The target is restriction endonuclease subunit S from Paenibacillus, possibly a single domain of it: MQLEQCASVTQGAFLNRIQTSPSSDAARLPLYTMKEMNEWLSSEPNIVPEHSQDVFVSKDRMGLLPIAREGLVLLSLTGQRAVALRQEHVGKLIPSNFAIIEPSEVLHPDYLEWFINEHPNSKKQLRVSTQGTSISALSIQMLRTLEIILPPMDEQVKVSIVHRLLHRKNRLVQERTILERHYATQTIIKNLKEENR

The starting binder is a nanobody, numbered sequentially along its chain: QVQLQESGGGLVQAGGSLRLSCAASGSVSSIITSGWYRQAPGKEREFVAGINIYDNTAYADSVKGRFTISRDNDTVYLQMNSLKPEDTAVYYCAADEDFYLDPDDPNIYWGQGTQVTVSS

In silico complex, binder last:
Amino acid sequence: MQLEQCASVTQGAFLNRIQTSPSSDAARLPLYTMKEMNEWLSSEPNIVPEHSQDVFVSKDRMGLLPIAREGLVLLSLTGQRAVALRQEHVGKLIPSNFAIIEPSEVLHPDYLEWFINEHPNSKKQLRVSTQGTSISALSIQMLRTLEIILPPMDEQVKVSIVHRLLHRKNRLVQERTILERHYATQTIIKNLKEENR
Amino acid sequence: QVQLQESGGGLVQAGGSLRLSCAASGSVSSIITSGWYRQAPGKEREFVAGINIYDNTAYADSVKGRFTISRDNDTVYLQMNSLKPEDTAVYYCAADEDFYLDPDDPNIYWGQGTQVTVSS
């Protein structure tokens, strides 16, 4: 089944067309970024908080902009990886380096994230689509024709649960590793100072 | 190319209602955002309402609560209620292949306009 038969696929907003200077007639919108996507996909926690990247847009047409909501799946057109959006993403502006995929009732968003990122069939299709180019950027039309293996919804849900549990496990393991490294570094620094060398 | 055909304009008394329609033809699958601008005599063209392919909408402050934009396939509607003499203008349908419906976009599509006149 092609993706366009079970989802809508569009491109995010071109920032150069919508950004404006800060003013009383501009609204501040947080931006969904490749950094945010990569942090989720790598399961790397951010122990030191970072502020969001924001853009300013004219208030009058702000409601037309593609705003993240639960149920959407974003795909990086250059990175060829996908993230199903969650509550923490709600309200963020989606820029044009992402495809916006809205699954129909027969396609689970977390299943689609897993299928695009992990299934060998998807990886093969994406590799063939960009083979032999110096710039591996997907088009919206290539995504619309992506062949989806679409099991019954109950099986999609089972895959989704396992996928989310594995992501949570990997995040906790990486968080522990980062904290252990930090503690070890501080202990070494303290010992070096005490030795006065 | 996209062609836009407006209809539904006319003369109405203050407090009355009109419904504008904008039918799109041609390469309509490329349209991301559609909407309405208006231009009163001696004034700049101003944004009225817009709708995108996800049915997200935006309204100018002057029309919020009175106007409703909607779409059905390739046709965009503007339901105008509680009309005021200040709403008198030529109303232009607009369509764009991005999300902002920017009047300065060289690639934006315009209809020919339909006159709305609200008498006091």
């Amino acid at each position: 089944m092609q993706l366009e038969q079970c989802a809508s696929v569009t491109q995010g907003a071109f920032l150069n067309r919508i950004q404006t200077s800060p003013s009383s007639d501009a609204a501040r919108l947080p931006l969904y970024t490749m950094k945010e996507m990569n942090e989720w996909l790598s399961s790397e926690p951010n122990i030191v908080p970072e502020h969001s990247q924001d853009v300013f847009v004219s208030k009058d047409r702000m409601g037309l902009l593609p705003i993240a909501r639960e149920g959407l799946v974003l795909l990086s057109l250059t990175g060829q990886r996908a993230v199903a959006l969650r509550q923490e993403h709600v309200g963020k502006l989606i820029p044009s380096n992402f495809a916006i995929i809205e699954p129909s009732e027969v396609l689970h968003p977390d299943y689609l994230e897993w299928f695009i990122n992990e299934h060998p069939n998807s990886k093969k299709q994406l590799r063939v689509s960009t083979q032999g180019t110096s710039i591996s950027a997907l088009s919206i039309q290539m995504l619309r024709t992506l062949e989806i293996i679409l099991p019954p919804m109950d099986e999609q849900v089972k895959v989704s649960i396992v996928h989310r549990l594995l992501h949570r496990k990997n995040r906790l393991v990486q968080e522990r590793t980062i904290l252990e490294r930090h503690y070890a570094t501080q202990t070494i620094i303290k010992n070096l100072k005490e030795e006065n060398r | 190319q996209v062609q836009l055909q407006e209809s539904g304009g006319g003369l109405v008394q203050a407090g009355g209602s009109l419904r504008l329609s904008c039918a799109a033809s041609g390469s309509v699958s490329s349209i991301i955002t559609s909407g309405w601008y208006r231009q009163a005599p001696g004034k700049e063209r101003e944004f009225v309402a817009g709708i995108n392919i996800y049915d997200n909408t935006a309204y100018a402050d002057s029309v919020k609560g009175r106007f409703t934009i909607s779409r059905d396939n390739d046709t965009v509607y503007l339901q105008m209620n509680s009309l005021k003499p200040e709403d008198t203008a030529v109303y232009y349908c607009a369509a764009d292949e991005d999300f902002y419906l920017d009047p300065d976009d060289p690639n934006i599509y315009w209809g020919q306009g339909t006159q709305v006149t609200v008498s006091s």

All structures and binding outcomes here are computed predictions, and none has been measured in an experiment.

The first variant makes two replacements in CDR3: D to N at position 98 and F to W at position 99. D98 forms a salt bridge with target R17, and F99 rests against target P66. The pair is predicted to boost binding and becomes the reference, the design on which further variants are built. N98 has no steady contact, while W99 hydrogen-bonds to the backbone of target Q11 and touches A13, L65 and P66. The larger ring, with its NH donor, may outweigh the lost salt bridge, though the two effects are not separated.

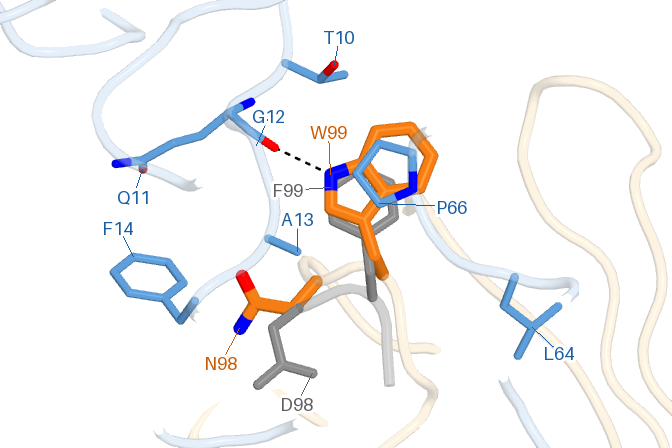
D to N at 98 and F to W at 99 near target Q11, A13 and P66, with old side chains gray, new ones orange and target residues blue. Here and below, any dashes link polar atoms that lie close in one sampled model; some don't hold up in repeat predictions, and the text doesn't count them.

Next come I to Q at position 32 in CDR1, which has no steady contact, and W to H at position 99, the link to target Q11, A13, L65 and P66. Predicted binding is much weaker, and the reference stays. Q32 reaches target T10. H99 keeps the Q11 hydrogen bond and touches G12 and P66, but loses A13 and L65, and neighboring contacts rearrange. Keeping the hydrogen bond with a smaller ring may not be enough, although Q32 could share the blame.

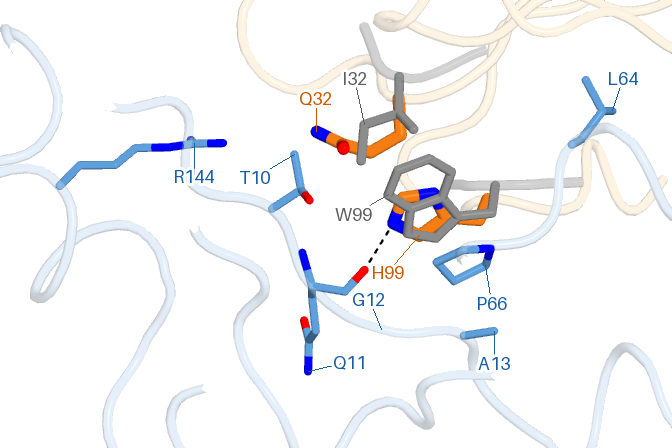
I to Q at 32 and W to H at 99, with target T10, Q11, G12 and P66.

N to Y at position 52 changes a CDR2 residue that hydrogen-bonds to the backbone of target L64. This variant is predicted to bind far more weakly and is dropped. No reliable placement emerges for the binder. A bulky ring probably cannot fit where the short amide meets the target's main chain.

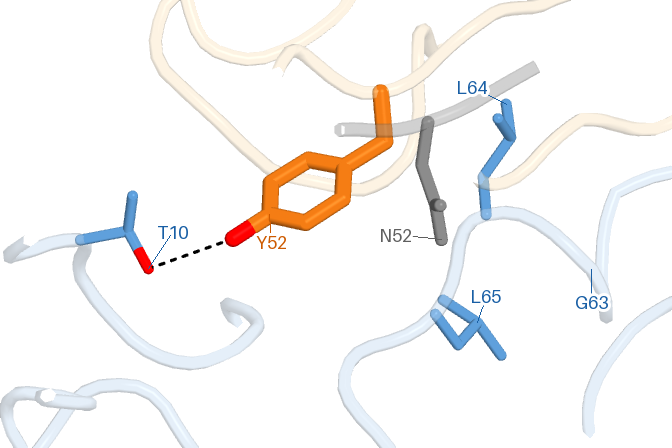
N to Y at 52, beside target G63, L64 and L65.

N to Y at position 52 is then combined with Y to N at position 100. In the reference, N52 bonds to target L64, while the binder's Y100 lies against target R17, I18 and L65 and makes a backbone hydrogen bond to R61. The combination is predicted to diminish binding sharply and is not kept. The complex is again uncertain. Since Y52 does this alone, little can be learned about N100.

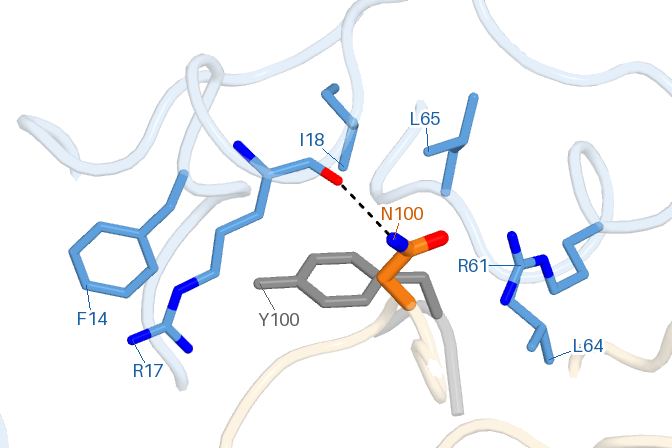
Y to N at 100, near target R17, I18, R61 and L65.

Y to F at position 54 removes the hydroxyl from a CDR2 ring that touches target E102. The variant is predicted to bind more tightly, making it the new reference. F54 retains that contact and adds the target's L72 and I100. A wholly nonpolar ring likely settles more easily against these aliphatic side chains, with no hydroxyl to strip of water.

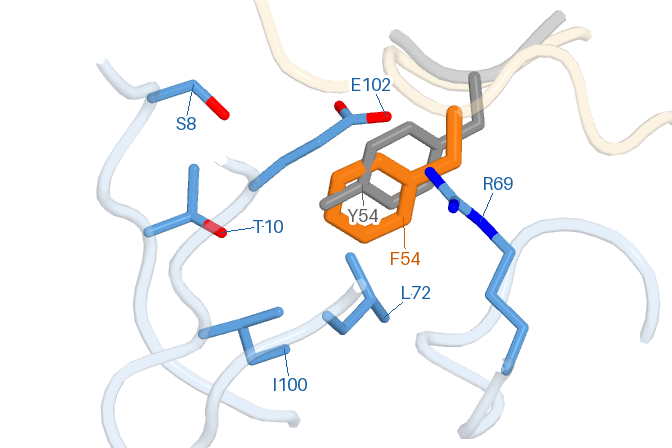
Y to F at 54, among target L72, I100 and E102.

A to G at position 58 deletes a CDR2 methyl group lying against target R61, G63 and L64. Predicted binding is essentially unchanged, so the reference keeps A58. G58 only grazes target D60 and L64, and the binder's T33 and Y100 lose touch with L64 and L65 respectively. The methyl apparently contributes little despite its close contacts.

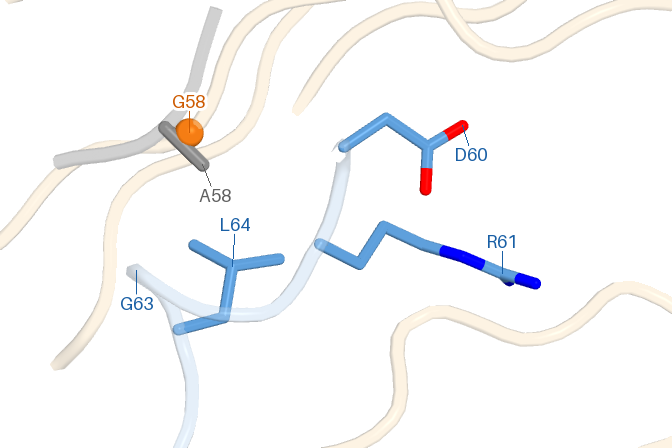
A to G at 58, with target D60, R61, G63 and L64.

Another variant pairs A to F at position 58, facing target R61, G63 and L64, with L to D at position 101 in CDR3. L101 touches target L64, and its backbone hydrogen-bonds to R61. Binding is predicted to be far weaker, and both replacements are discarded. The modelled arrangement is too uncertain for contacts to be read. F58 may crowd a tight space, D101 may put a charge against a leucine, or both.

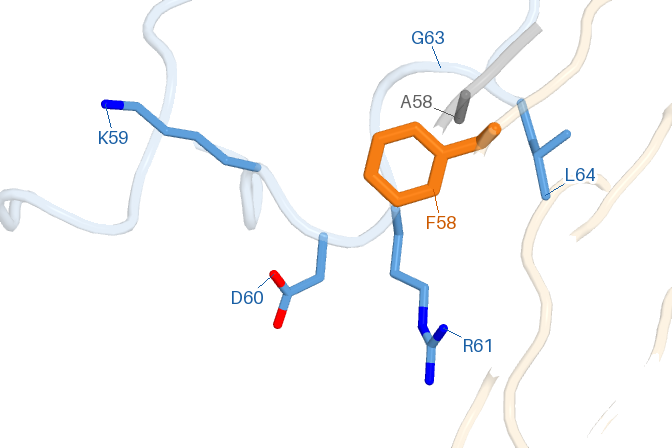
A to F at 58, next to target R61, G63 and L64.

N to S at position 56 in CDR2 comes with D to V at position 102 in CDR3. N56 only brushes target G63 and L64, and the binder's D102 forms a salt bridge with target R17. Together they are predicted to boost binding, and this becomes the reference. S56 hydrogen-bonds to the backbone of G63, and V102 lies against R61. The binder's F54 also reaches target R69, while Y100 loses its R61 hydrogen bond and its L65 contact. A short hydroxyl and a nonpolar partner for the arginine's stem may be worth more than an exposed salt bridge, but neither replacement is tested alone.

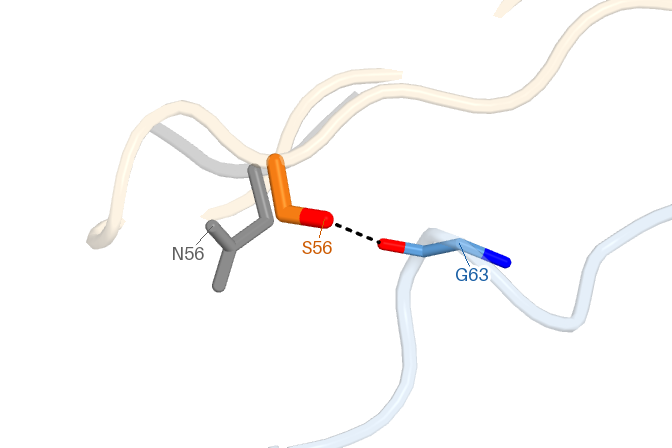
N to S at 56, beside target G63.

The next replacements are T to S at position 57, a CDR2 residue skimming target G63, and L to V at position 101, which touches target L64. The result is predicted to bind more weakly and is set aside. S57 remains peripheral. V101 makes a backbone hydrogen bond to R61 but no longer reaches L64. The binder's T33 also loses L64 and F54 loses R69, though D105 gains a salt bridge with R17. Poorer coverage of L64 is a plausible cause.

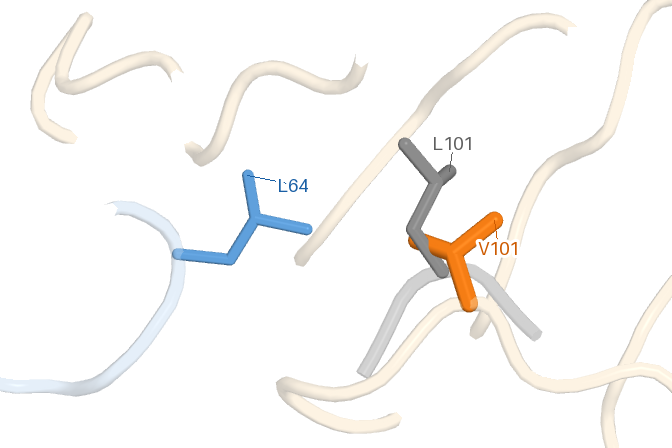
L to V at 101, near target L64.

S to R at position 56 and L to F at position 101 alter the residues that meet the target's G63 backbone and L64. Predicted binding holds about level, and the reference is retained. R56 preserves the G63 hydrogen bond and extends to target I67, while F101 touches R61 and L64. The binder's F54 loses R69 and A58 loses G63. With the original contacts at both positions intact, the gains and losses may simply cancel.

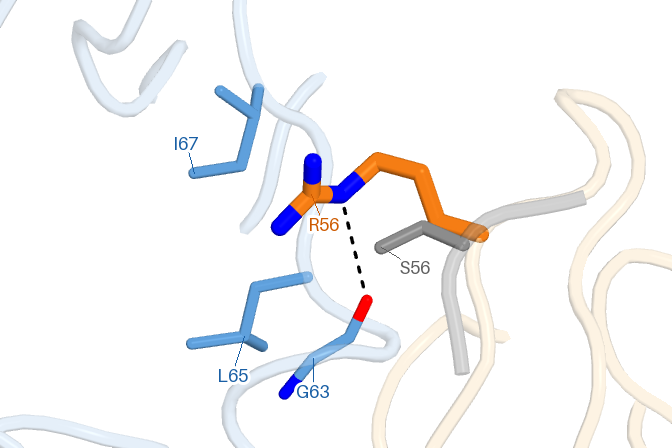
S to R at 56, with target G63, L65 and I67.

N to T at position 52 revisits the residue bonded to the backbone of target L64. This is predicted to diminish binding, so N52 stays. T52 touches L64 without the hydrogen bond. The binder's T33 loses L64, S56 loses its bond to G63, and W99 loses L65. Along with the Y52 result, this suggests that asparagine has the right size and reach to anchor the surrounding contacts.

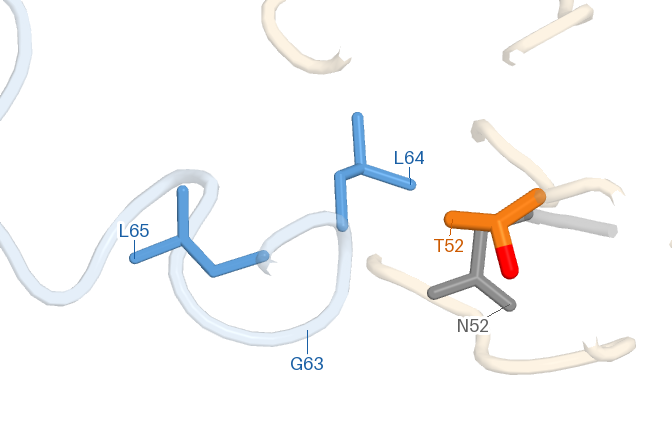
N to T at 52, near target G63, L64 and L65.

Within CDR3, L to W at position 101 is paired with D to L at position 105. L101 sits against target L64, and D105 makes only glancing contact with R17. The variant is predicted to bind much more weakly and is not carried forward. W101 makes a backbone hydrogen bond to R61 but loses L64, and L105 finds no steady partner. The binder's T33, A58 and V102 lose L64, G63 and R61 respectively. Tryptophan may be too large here, although the effect of L105 cannot be separated.

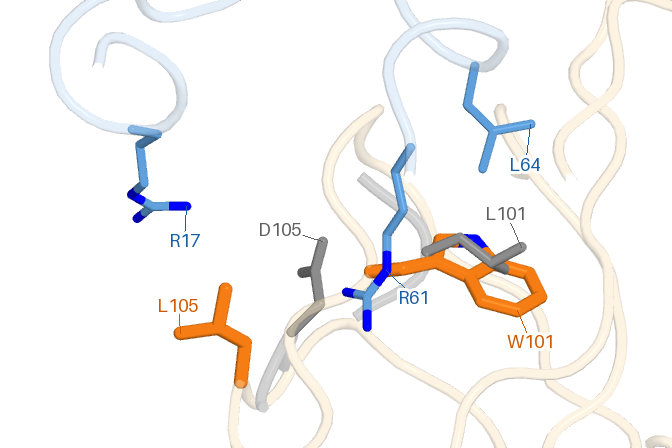
L to W at 101 and D to L at 105, with target R17, R61 and L64.

Y to N at position 59 changes a CDR2 residue that grazes target D60, and W to M at position 99 changes the contact with target Q11, A13, L65 and P66. A steep fall in binding is predicted, leaving the reference in place. The binder has no dependable position on the target. Methionine lacks both the flat ring and the NH donor, which could explain this, but N59 might also disturb the nanobody's own structure.

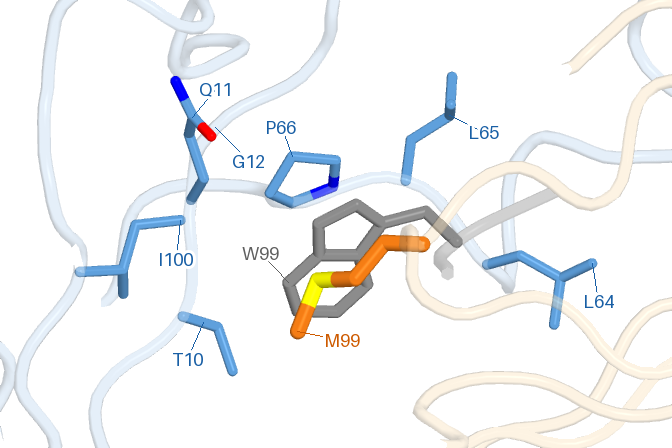
W to M at 99, near target Q11, L65 and P66.

W to P at position 99 replaces the same tryptophan, with its Q11 hydrogen bond and nonpolar contacts, on its own. It is predicted to diminish binding greatly and is dropped. P99 touches target A13 and P66 but loses Q11 and L65. The binder's Y100 gains A13 and F14, and F47 gains D60, while F54 comes away from target L72 and I100. Proline likely fills less of the site and may also reshape CDR3.

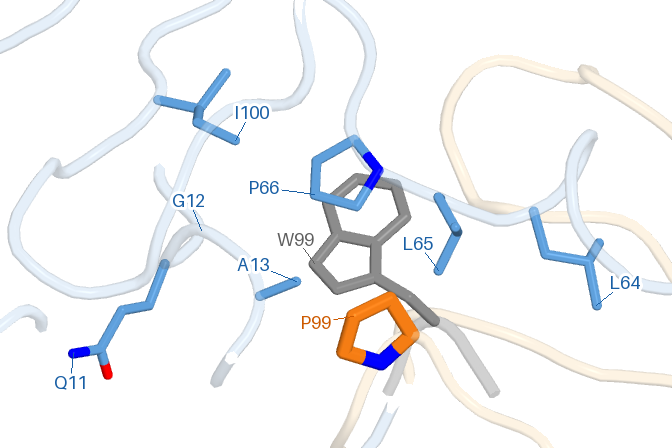
W to P at 99, with target Q11, A13, L65 and P66.

In CDR2, G to Y at position 50 accompanies I to L at position 53. G50 lightly touches target L64, and I53 lightly touches T10. This variant is predicted to bind far more weakly and is not adopted. Its placement is unreliable. The likelier cause is a large ring intruding where glycine leaves room for L64, though L53 is not tested separately.

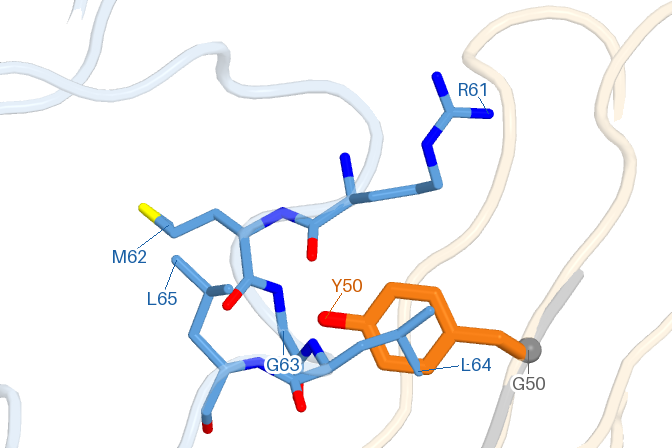
G to Y at 50, with the variant laid onto the reference's pose near target R61, G63 and L64.

F to Y at position 54 is combined with S to W at position 56. F54 contacts target R69, L72, I100 and E102, and S56 hydrogen-bonds to the G63 backbone. Predicted binding is much weaker, so the reference stands. Y54 keeps only L72 and E102. W56 spreads over target P66, I67 and R69 but gives up the hydrogen bond, and the binder's T33 loses L64. The earlier comparison at 54 suggests that the hydroxyl accounts for part of the loss, and the missing G63 bond may add to it.

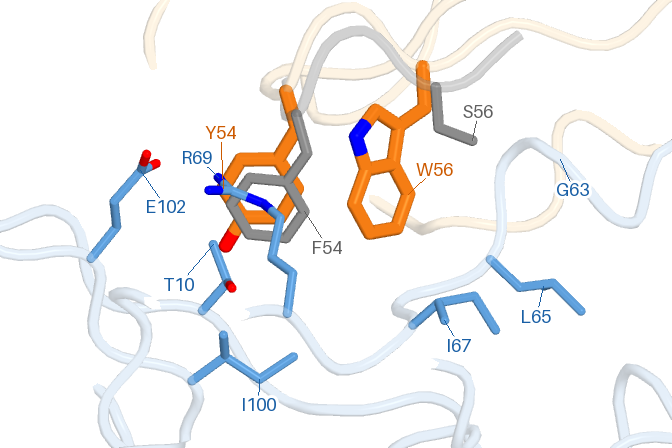
F to Y at 54 and S to W at 56, with target G63, I67, R69, I100 and E102.

The best design carries Y to F at position 54, N to S at 56, D to N at 98, F to W at 99 and D to V at 102. It has a confidently modelled interface and is predicted to bind far more tightly than the starting nanobody: QVQLQESGGGLVQAGGSLRLSCAASGSVSSIITSGWYRQAPGKEREFVAGINIFDSTAYADSVKGRFTISRDNDTVYLQMNSLKPEDTAVYYCAADENWYLVPDDPNIYWGQGTQVTVSS

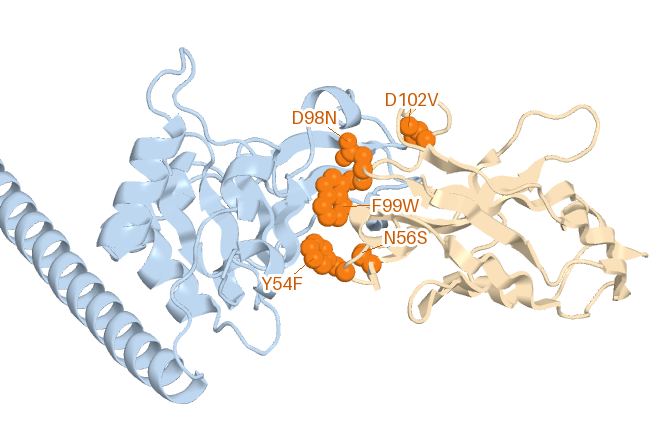
The whole final complex, with the target pale blue, the binder pale orange and side chains that differ from the start as orange spheres.

The predictions favor a binder that surrounds the target's R61 to P66 stretch, especially L64, and hydrogen-bonds to exposed backbone. The best-supported choices are N52 for the L64 backbone, W99 for the Q11 backbone and the surface of A13, L65 and P66, and F54 for the patch around target L72 and I100. Evidence from paired replacements favors a residue at 56 that bonds to G63, such as S or R, and a nonpolar one at 101 that reaches L64, such as L or F. The binder's Y37, F47 and V102 meet R61, and Y100 meets F14, R17 and I18, though their individual importance is not established.

Salt bridges to R17 appear dispensable, and position 58 accepts A or G. The predictions argue against Y or T at 52, a ring hydroxyl at 54 and smaller residues at 99. Less certainly, they disfavor large rings at 50 and 58, W at 56, and D, V or W at 101.